Reshaping a helical minibinder against a cysteine-rich repeat protein

The starting design was a 68-residue, three-helix minibinder, and its target was a cysteine-rich repeat-containing protein from Gammaproteobacteria, possibly one domain of it. All structures were predicted, and the binding outcomes were computed from them rather than measured.

Target sequence: MQLAKTATKILCTSLLSFGLIACSGHDPVPESKCGEVVKHAQKVLGAMAPSAGELMSQCKAADDSARGCVMAATKKGALAQCL

Starting design: SAEEREDSRIFLRLLRAAIRARGDDDGDDRALLREAERRFEAERGAMPERTVRSMERNLRRMRERIAA

The two are predicted to dock like this:
Amino acid sequence: MQLAKTATKILCTSLLSFGLIACSGHDPVPESKCGEVVKHAQKVLGAMAPSAGELMSQCKAADDSARGCVMAATKKGALAQCL
Amino acid sequence: SAEEREDSRIFLRLLRAAIRARGDDDGDDRALLREAERRFEAERGAMPERTVRSMERNLRRMRERIAA
Repeated sequence: MQLAKTATKILCTSLLSFGLIACSGHDPVPESKCGEVVKHAQKVLGAMAPSAGELMSQCKAADDSARGCVMAATKKGALAQCL
Repeated sequence: SAEEREDSRIFLRLLRAAIRARGDDDGDDRALLREAERRFEAERGAMPERTVRSMERNLRRMRERIAA
């Protein structure tokens, strides 16, 4: 189980690696789309989901980037990290 | 209300910690619930009573959904 570290050496070959953090591929999502964001969060979290009202409150308080992160997440862990 | 949002944030943080501890994103929901319950019991002494009631309500709802 020690294969995860092997790829680390190749990431330093490019001079442009430094400062690039936008490889997640999630677009910002406006607050007006929180209905869709909450539905997606409920689907991903399943039985673990807070109430719809709690999710809506969190969605409205989030910034556009966080909402986009949620929409891009397909796993509970990934979605939880957006928050 | 601001208190409800704070309680929701605490619950989401609790869930995040439980998911990370299990490494089980799409796996056994019952195991995730048990881990969340363990973490809640460890932290409840530092929580306001309102927050404790909120966490208990959320965990009970999750248990009911998993049992159904």

The binder's first helix laid Phe11, Leu12, Leu15 and Ile19 across a target surface that included Met48, Pro50, Lys76 and Leu83. In the following loop, binder Asp25 hydrogen-bonded to the backbone of target Gly77. The second and third helices brought Leu32 and Met62 against target Met48, while binder Arg65 hydrogen-bonded to the backbone of target Ala47 and Ala49. Below, residues belong to the binder unless marked as the target's.

1. Arg9His seemingly left predicted affinity about the same as that of the starting design. On the first helix, Arg9 had only grazed target Gln58, whereas histidine rested against it and formed a hydrogen bond. Arg5 meanwhile lost contact with target Ser57, perhaps offsetting the gain. The starting design remained the current lead.

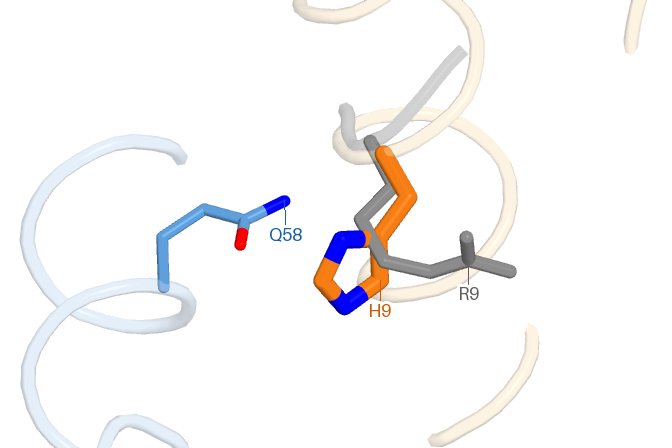
Arg9His beside target Gln58, with the old side chain in gray, the new one in orange and the target's residues in blue. Here and below, any dashes link polar atoms that lie close in one sampled model; a bond that most other predictions lack is treated as absent in the text.

2. For Arg20Leu, the direction of predicted binding was steeply upward, and the variant became the current lead. Arg20, late in the first helix, had made no lasting target contact, but leucine settled on target Ala80. Leu15 also gained target Pro50, and Arg16 gained target Leu83 and a hydrogen bond to the backbone of target Ala80, although Arg5 and Leu12 lost some packing. A nonpolar side chain probably suited the alanine's methyl group better than a long, charged one.

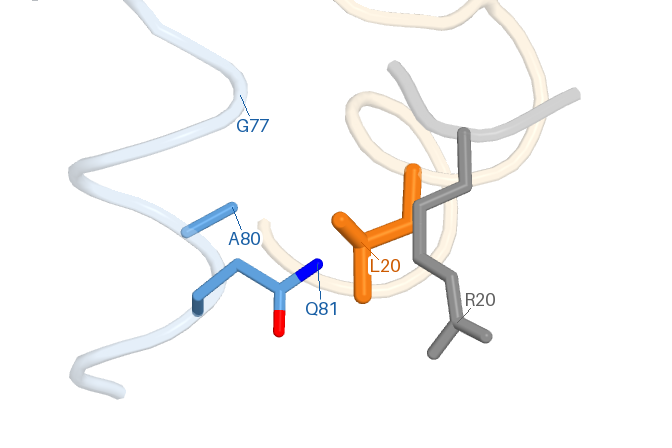
Arg20Leu with target Gly77, Ala80 and Gln81.

3. Benchmarked against the current lead, Ser8Ala with Arg16Lys ranked higher for predicted binding, and both were kept. Ala8 preserved serine's packing against target Glu54 and Gln58. Lys16 still lay against target Ala80 and Leu83, but hydrogen-bonded only to the latter's backbone. These contacts did not explain the gain; alanine's preference for helices may have helped, but neither replacement was tested alone.

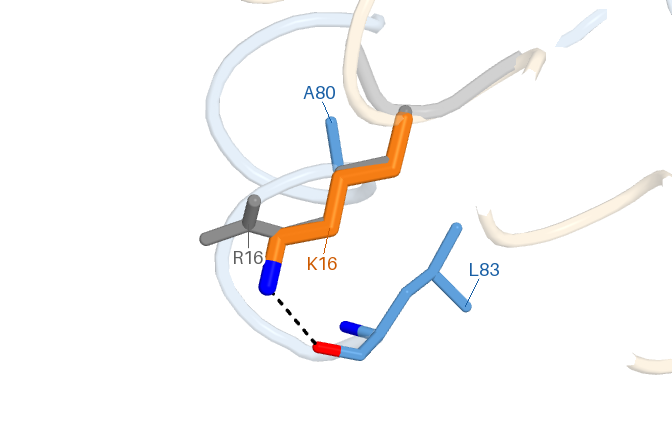
Arg16Lys with target Ala80 and Leu83.

4. Leu12Met appeared to lower predicted affinity, and was set aside. In the middle of the first helix, leucine had touched target Pro50 and Gln58, and the longer methionine also reached target Leu55 and Leu83. However, Leu15 came away from target Met48. That loss, or the cost of ordering a flexible side chain, may have outweighed the extra reach in this setting.

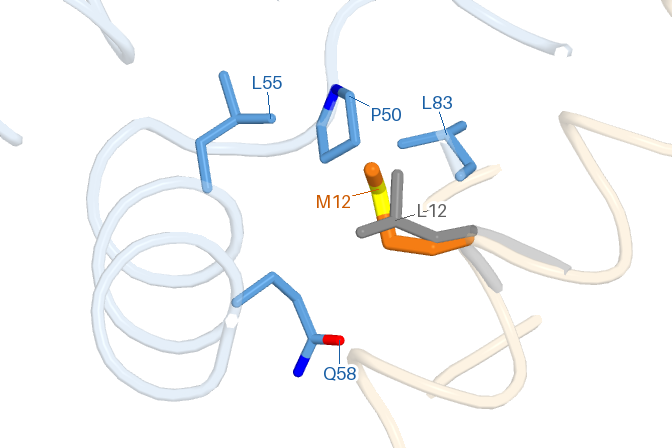
Leu12Met among target Pro50, Leu55, Gln58 and Leu83.

5. Arg9Gln, Leu15Met, Asp24Phe and Ile66Val together sent predicted binding sharply downward, and the current lead stood. Leu15 had covered target Met48 and Pro50, and loop residue Asp24 had rested on target Gly77, while the other two positions were marginal. The variant could not be placed reliably on the target, so there were no new contacts to interpret.

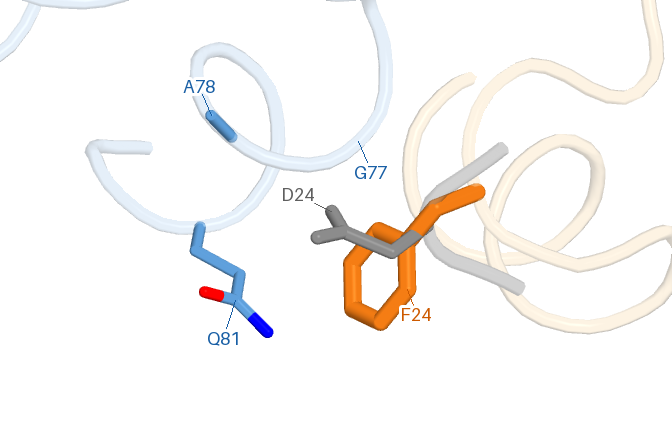
Asp24Phe with target Gly77, Ala78 and Gln81.

6. Arg65Leu with Ala68Ser ranked about level with the current lead for predicted binding, and was not adopted. On the third helix, leucine lay against target Ala47 as arginine had, so that contact apparently needed no charge. Position 68, at the chain's end, had no stable target contact in either form.

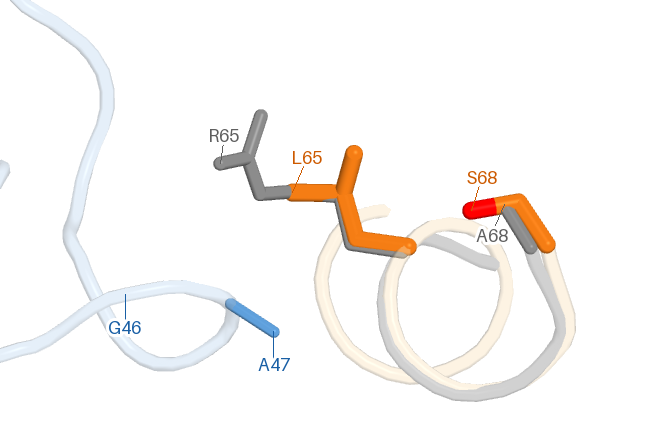
Arg65Leu and Ala68Ser with target Gly46 and Ala47.

7. With Arg5Asn, Phe11Tyr, Leu20Ile and Leu33Arg, predicted affinity seemed far lower, and the set was dropped. Asn5 added a hydrogen bond to target Gln58 but lost packing on target Ser57, and Tyr11 added one to the backbone of target Met48. Ile20 only brushed target Gln81, where leucine had covered both it and target Ala80, and Arg33 gave up a faint contact with target Met48. The new hydrogen bonds may have been poor compensation for lost packing.

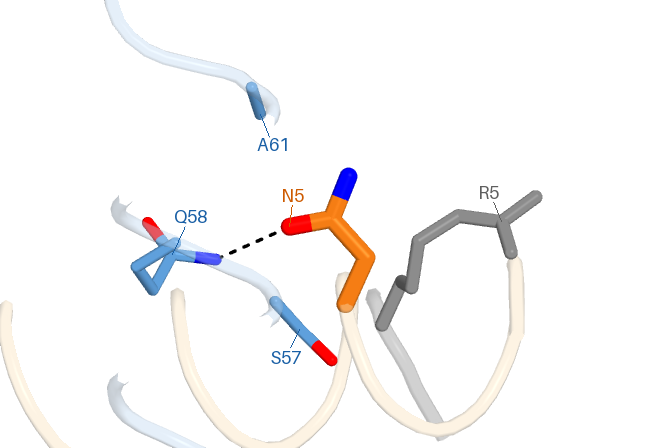
Arg5Asn with target Ser57, Gln58 and Ala61.

8. For Leu12Phe, Asp24Ala and Leu32Glu, the computed change in binding was strongly downward, and none was kept. Phe12 added target Glu54 and Leu55 to leucine's contacts, but Arg5 lost its hydrogen bond to target Gln58 and Ala8 its packing there, suggesting that the ring displaced the start of the helix. Ala24 let go of target Gly77. Glu32 formed a salt bridge with target Lys76, but also put a charge against nonpolar target Met48.

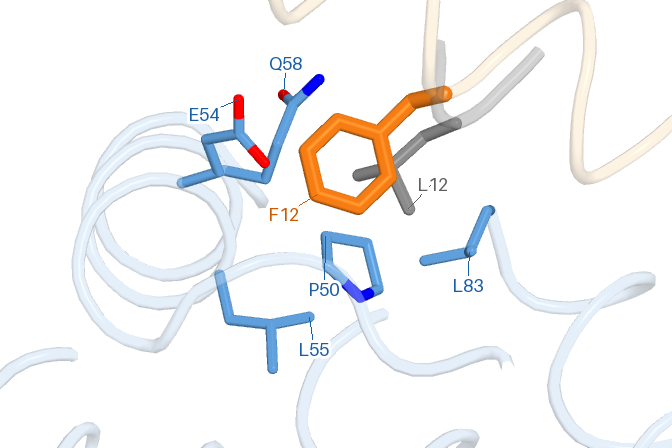
Leu12Phe among target Pro50, Glu54, Leu55, Gln58 and Leu83.

9. Set against the current lead, Asn58Tyr ranked far lower for predicted binding and was discarded. Asn58, on the third helix, had hydrogen-bonded to target Glu54. Tyrosine did so too and added packing, so the contacts did not account for the drop. The site may have had little tolerance for a bulky ring.

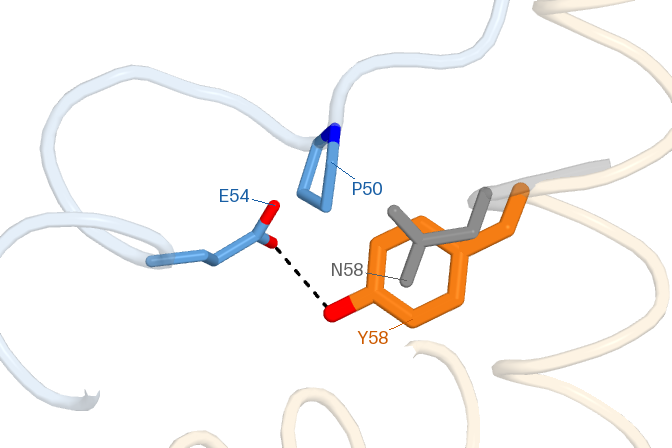
Asn58Tyr with target Pro50 and Glu54.

10. Leu12Met, Ala36Leu and Ser54Val seemingly raised predicted affinity, and all entered the current lead. Met12 kept target Pro50 and exchanged target Gln58 for target Leu55 and Leu83, while Leu15 again left target Met48. Leu36, on the second helix, newly grazed that methionine, and Val54 skimmed target Glu54 as serine had. Arg57 gained a salt bridge to target Glu54, and Arg65 a hydrogen bond to the backbone of target Ala47. Since Leu12Met alone had fared worse, one or both companions presumably made the difference.

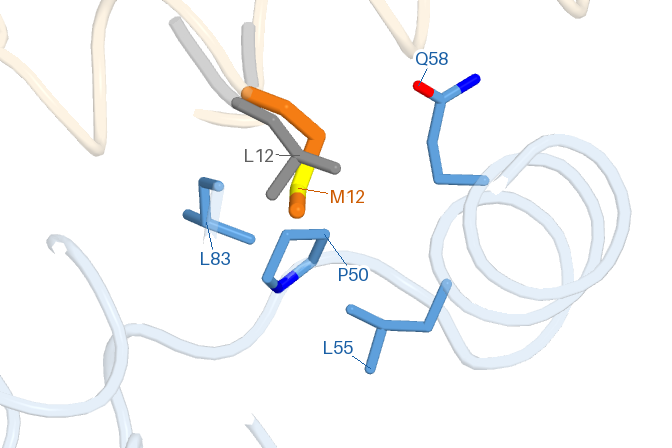
Leu12Met with target Pro50, Leu55, Gln58 and Leu83.

11. Arg22Ala, Asp28Ser, Leu32Ala and Ala42Arg moved predicted binding in no clear direction, and were not retained. Ala32 stayed on target Met48 but lost target Lys76, to which the previously unengaged loop position 28 now hydrogen-bonded. Positions 22 and 42 remained off the interface. Met12, Leu15 and Leu20 all gained packing, with no evident net benefit.

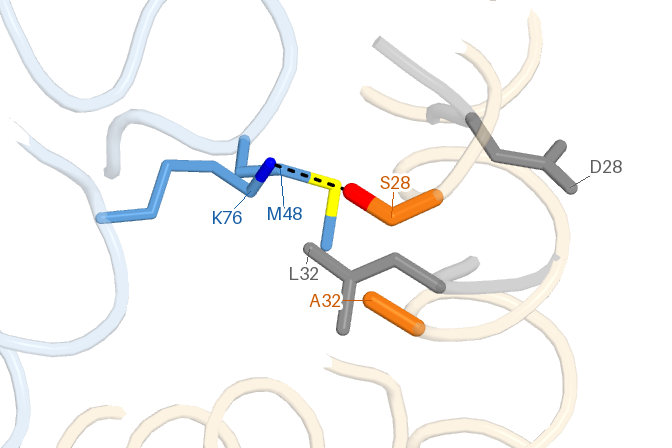
Leu32Ala and Asp28Ser with target Met48 and Lys76.

12. The variant with Ala8Arg, Phe11Trp, Lys16Glu and Leu36Tyr ranked far below the current lead for predicted binding and was rejected. No dependable model of the complex emerged. Larger side chains at positions that had faced target Glu54, Pro50 and Met48 may have crowded the interface. Glutamate's side chain also could not donate a hydrogen bond, as lysine's probably had to the backbone of target Leu83.

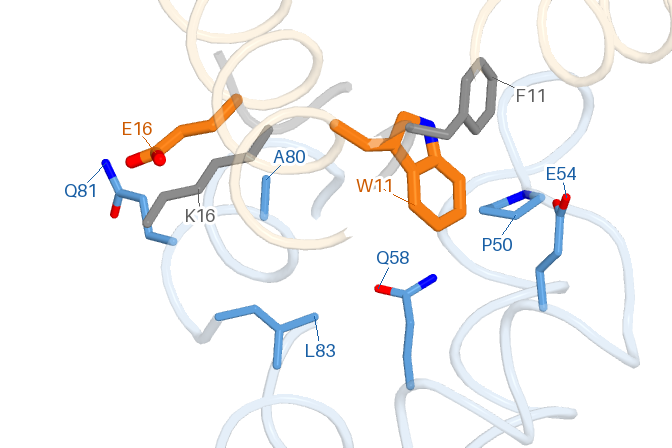
Lys16Glu and Phe11Trp with target Pro50, Glu54, Gln58, Ala80, Gln81 and Leu83.

13. With Met12Phe, Arg22Val, Gly27Ile and Arg30Ala, modelled affinity appeared much lower, leaving the current lead in place. Phe12 retained methionine's partners and added target Glu54 and Gln58, but Arg5 and Ala8 again lost their respective hydrogen bond and packing with target Gln58. The repetition suggested that a rigid ring fitted poorly here. The other positions had no stable target contact before or after, though they could have altered the binder's own shape.

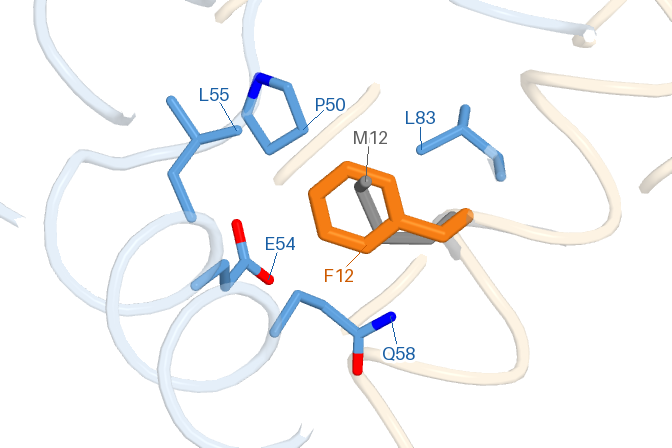
Met12Phe among target Pro50, Glu54, Leu55, Gln58 and Leu83.

14. Ile19Ala, Glu43Lys and Arg65Ala took predicted binding steeply downward, and were dropped. Ile19 had nestled against target Lys76 and Ala80, whereas alanine scarcely reached target Lys76 and Gly77. Ala65 still touched target Ala47 but lost arginine's hydrogen bonds to the target backbone, and position 43 stayed out of contact. Contacts along the first helix also shifted. Shortening two interface side chains at once was a plausible cause.

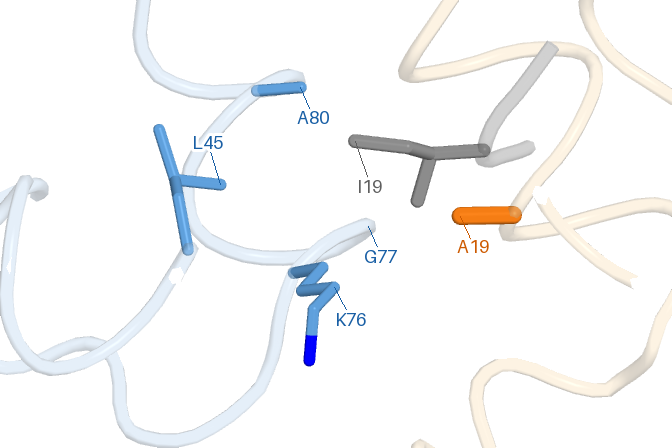
Ile19Ala with target Leu45, Lys76, Gly77 and Ala80.

15. Compared with the current lead, Asn58His ranked far lower for predicted binding and was not kept. Histidine preserved the hydrogen bond to target Glu54, and Met12 gained target Gln58, but Arg57 lost its salt bridge to target Glu54 and Asp29 left target Met48. Taken with the tyrosine result, this implied that asparagine's compact shape mattered beyond its ability to hydrogen-bond.

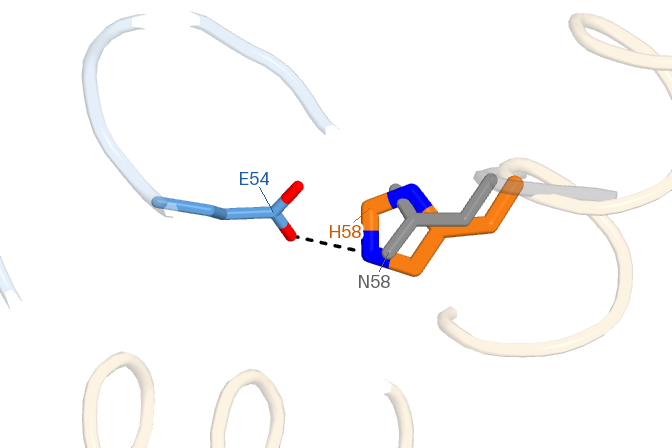
Asn58His beside target Glu54.

16. Ile19Trp, Leu32Glu and Leu36Phe seemed to reduce predicted affinity greatly, and the current lead held. Trp19 added target Leu45 and Met48 to isoleucine's partners. Glu32 formed a salt bridge with target Lys76 but left target Met48, which Phe36, like leucine, only brushed. Arg5 and Ala8 lost contacts with target Gln58, and Met12 shifted onto it from target Leu55, as though the added bulk had tilted the first helix.

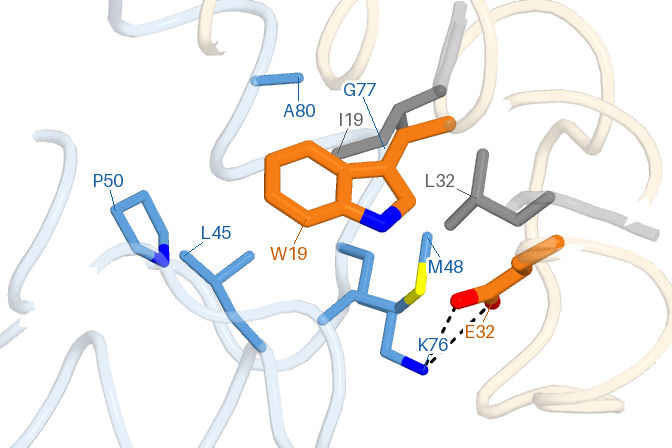
Ile19Trp and Leu32Glu with target Leu45, Met48, Pro50, Lys76, Gly77 and Ala80.

17. For Gly27Ala, predicted binding showed essentially no movement, and glycine stayed. Neither residue made a lasting target contact from this loop position, which apparently had room for a methyl group but no use for it.

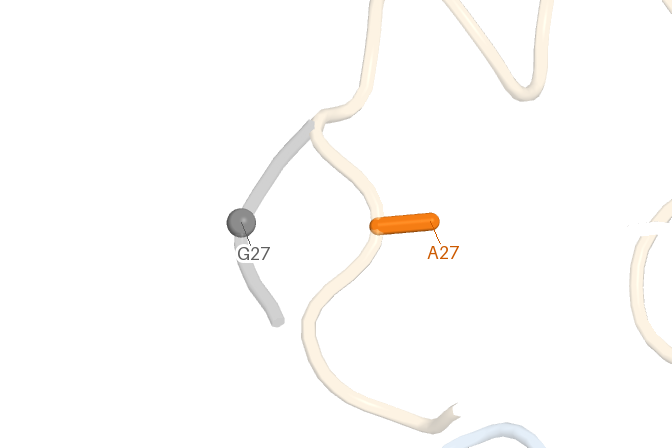
Gly27Ala, with the old binder laid onto the new pose and no target residue near enough to draw.

18. Benchmarked against the current lead, Glu4Arg, Asp24Gly, Ala31Asp and Leu32Ala ranked higher for predicted binding, and all were carried forward. Asp24 had leaned on target Lys75, whereas Gly24 made a backbone hydrogen bond with target Lys76, perhaps helped by glycine's flexibility. Ala32 kept target Met48 and released target Lys76, while positions 4 and 31 stayed off the interface. Met12, Leu15 and Leu20 gained target Gln58, Met48 and Gly77, respectively. The same gains had accompanied Leu32Ala without benefit in trial 11, so they were unlikely to be the whole explanation.

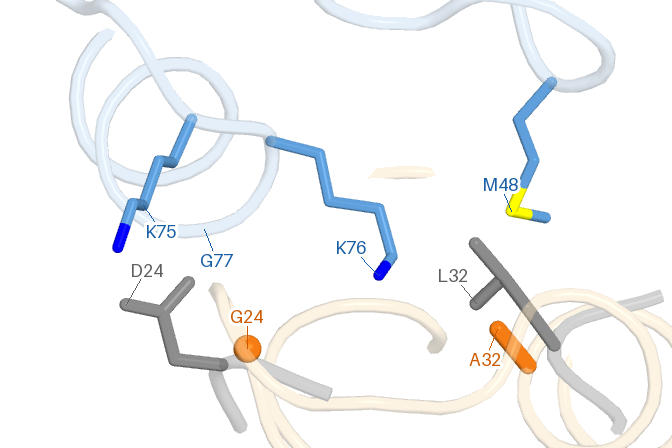
Asp24Gly and Leu32Ala with target Met48, Lys75, Lys76 and Gly77.

19. With Ile19Asp, Gly24Trp, Asp25Tyr and Met62Phe, predicted affinity was seemingly far lower, and the set was discarded. The binder's placement became too uncertain to read contacts from. A charge now stood where Ile19 had met target Lys76 and Ala80, and rings replaced both the two hydrogen-bonding loop residues and the methionine that had touched target Met48. Any of these could have contributed.

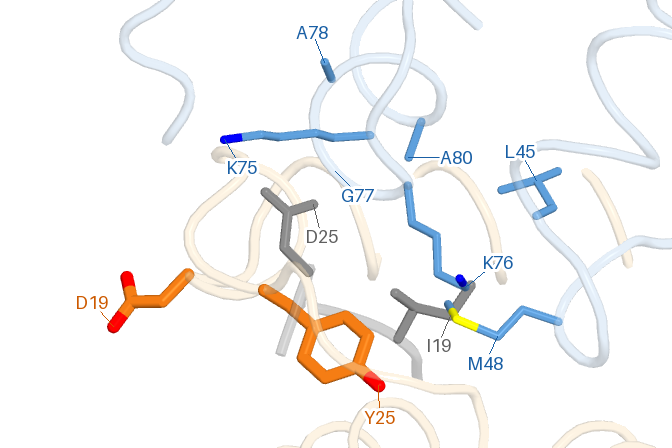
Asp25Tyr and Ile19Asp with target Leu45, Met48, Lys75, Lys76, Gly77, Ala78 and Ala80.

The design from trial 18 was the best overall, with a confidently modelled interface and far better predicted binding than the start. It carried Glu4Arg, Ser8Ala, Leu12Met, Arg16Lys, Arg20Leu, Asp24Gly, Ala31Asp, Leu32Ala, Ala36Leu and Ser54Val.

Final design: SAERREDARIFMRLLKAAILARGGDDGDDRDALRELERRFEAERGAMPERTVRVMERNLRRMRERIAA

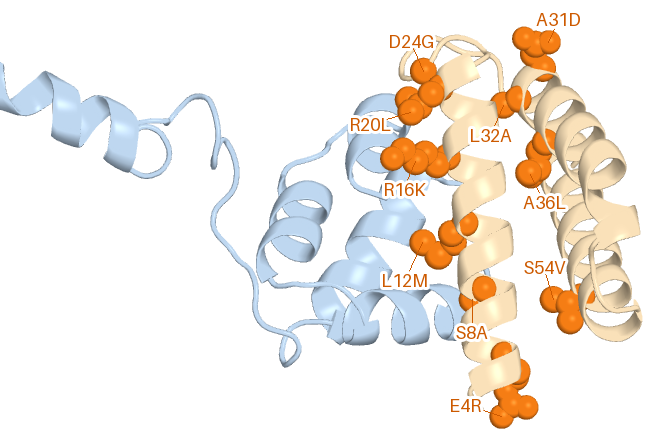
The whole final complex, with the target in pale blue, the binder in pale orange and side chains that differ from the start as orange spheres.

Against this target, the predictions favored a nonpolar face on the binder's first helix: Phe11, Met12 and Leu15 around target Pro50, and Ile19 and Leu20 over target Ala80. Leucine at position 20 was the only replacement shown to help alone, and methionine at 12 was accepted only with other changes. Ala8 and Lys16 flanked this face, while Leu15, Ala32 and Met62 gathered around target Met48.

The favored design surrounded that packing with polar contacts. Gly24, Asp25 and Gly27 hydrogen-bonded along target Lys76 to Ala78, Asp29 paired with the charge of target Lys76, and compact Asn58 met target Glu54. Arg65 hydrogen-bonded to the target backbone, although leucine had been tolerated there earlier.

The predictions most clearly disfavored rings at binder position 58. Less certainly, because they came with other replacements, they also disfavored phenylalanine at 12, glutamate at 32, and tiny, charged or very large residues at 19. Overall, they favored medium-sized nonpolar side chains that left neighboring contacts intact over bulkier ones that merely touched more of the target.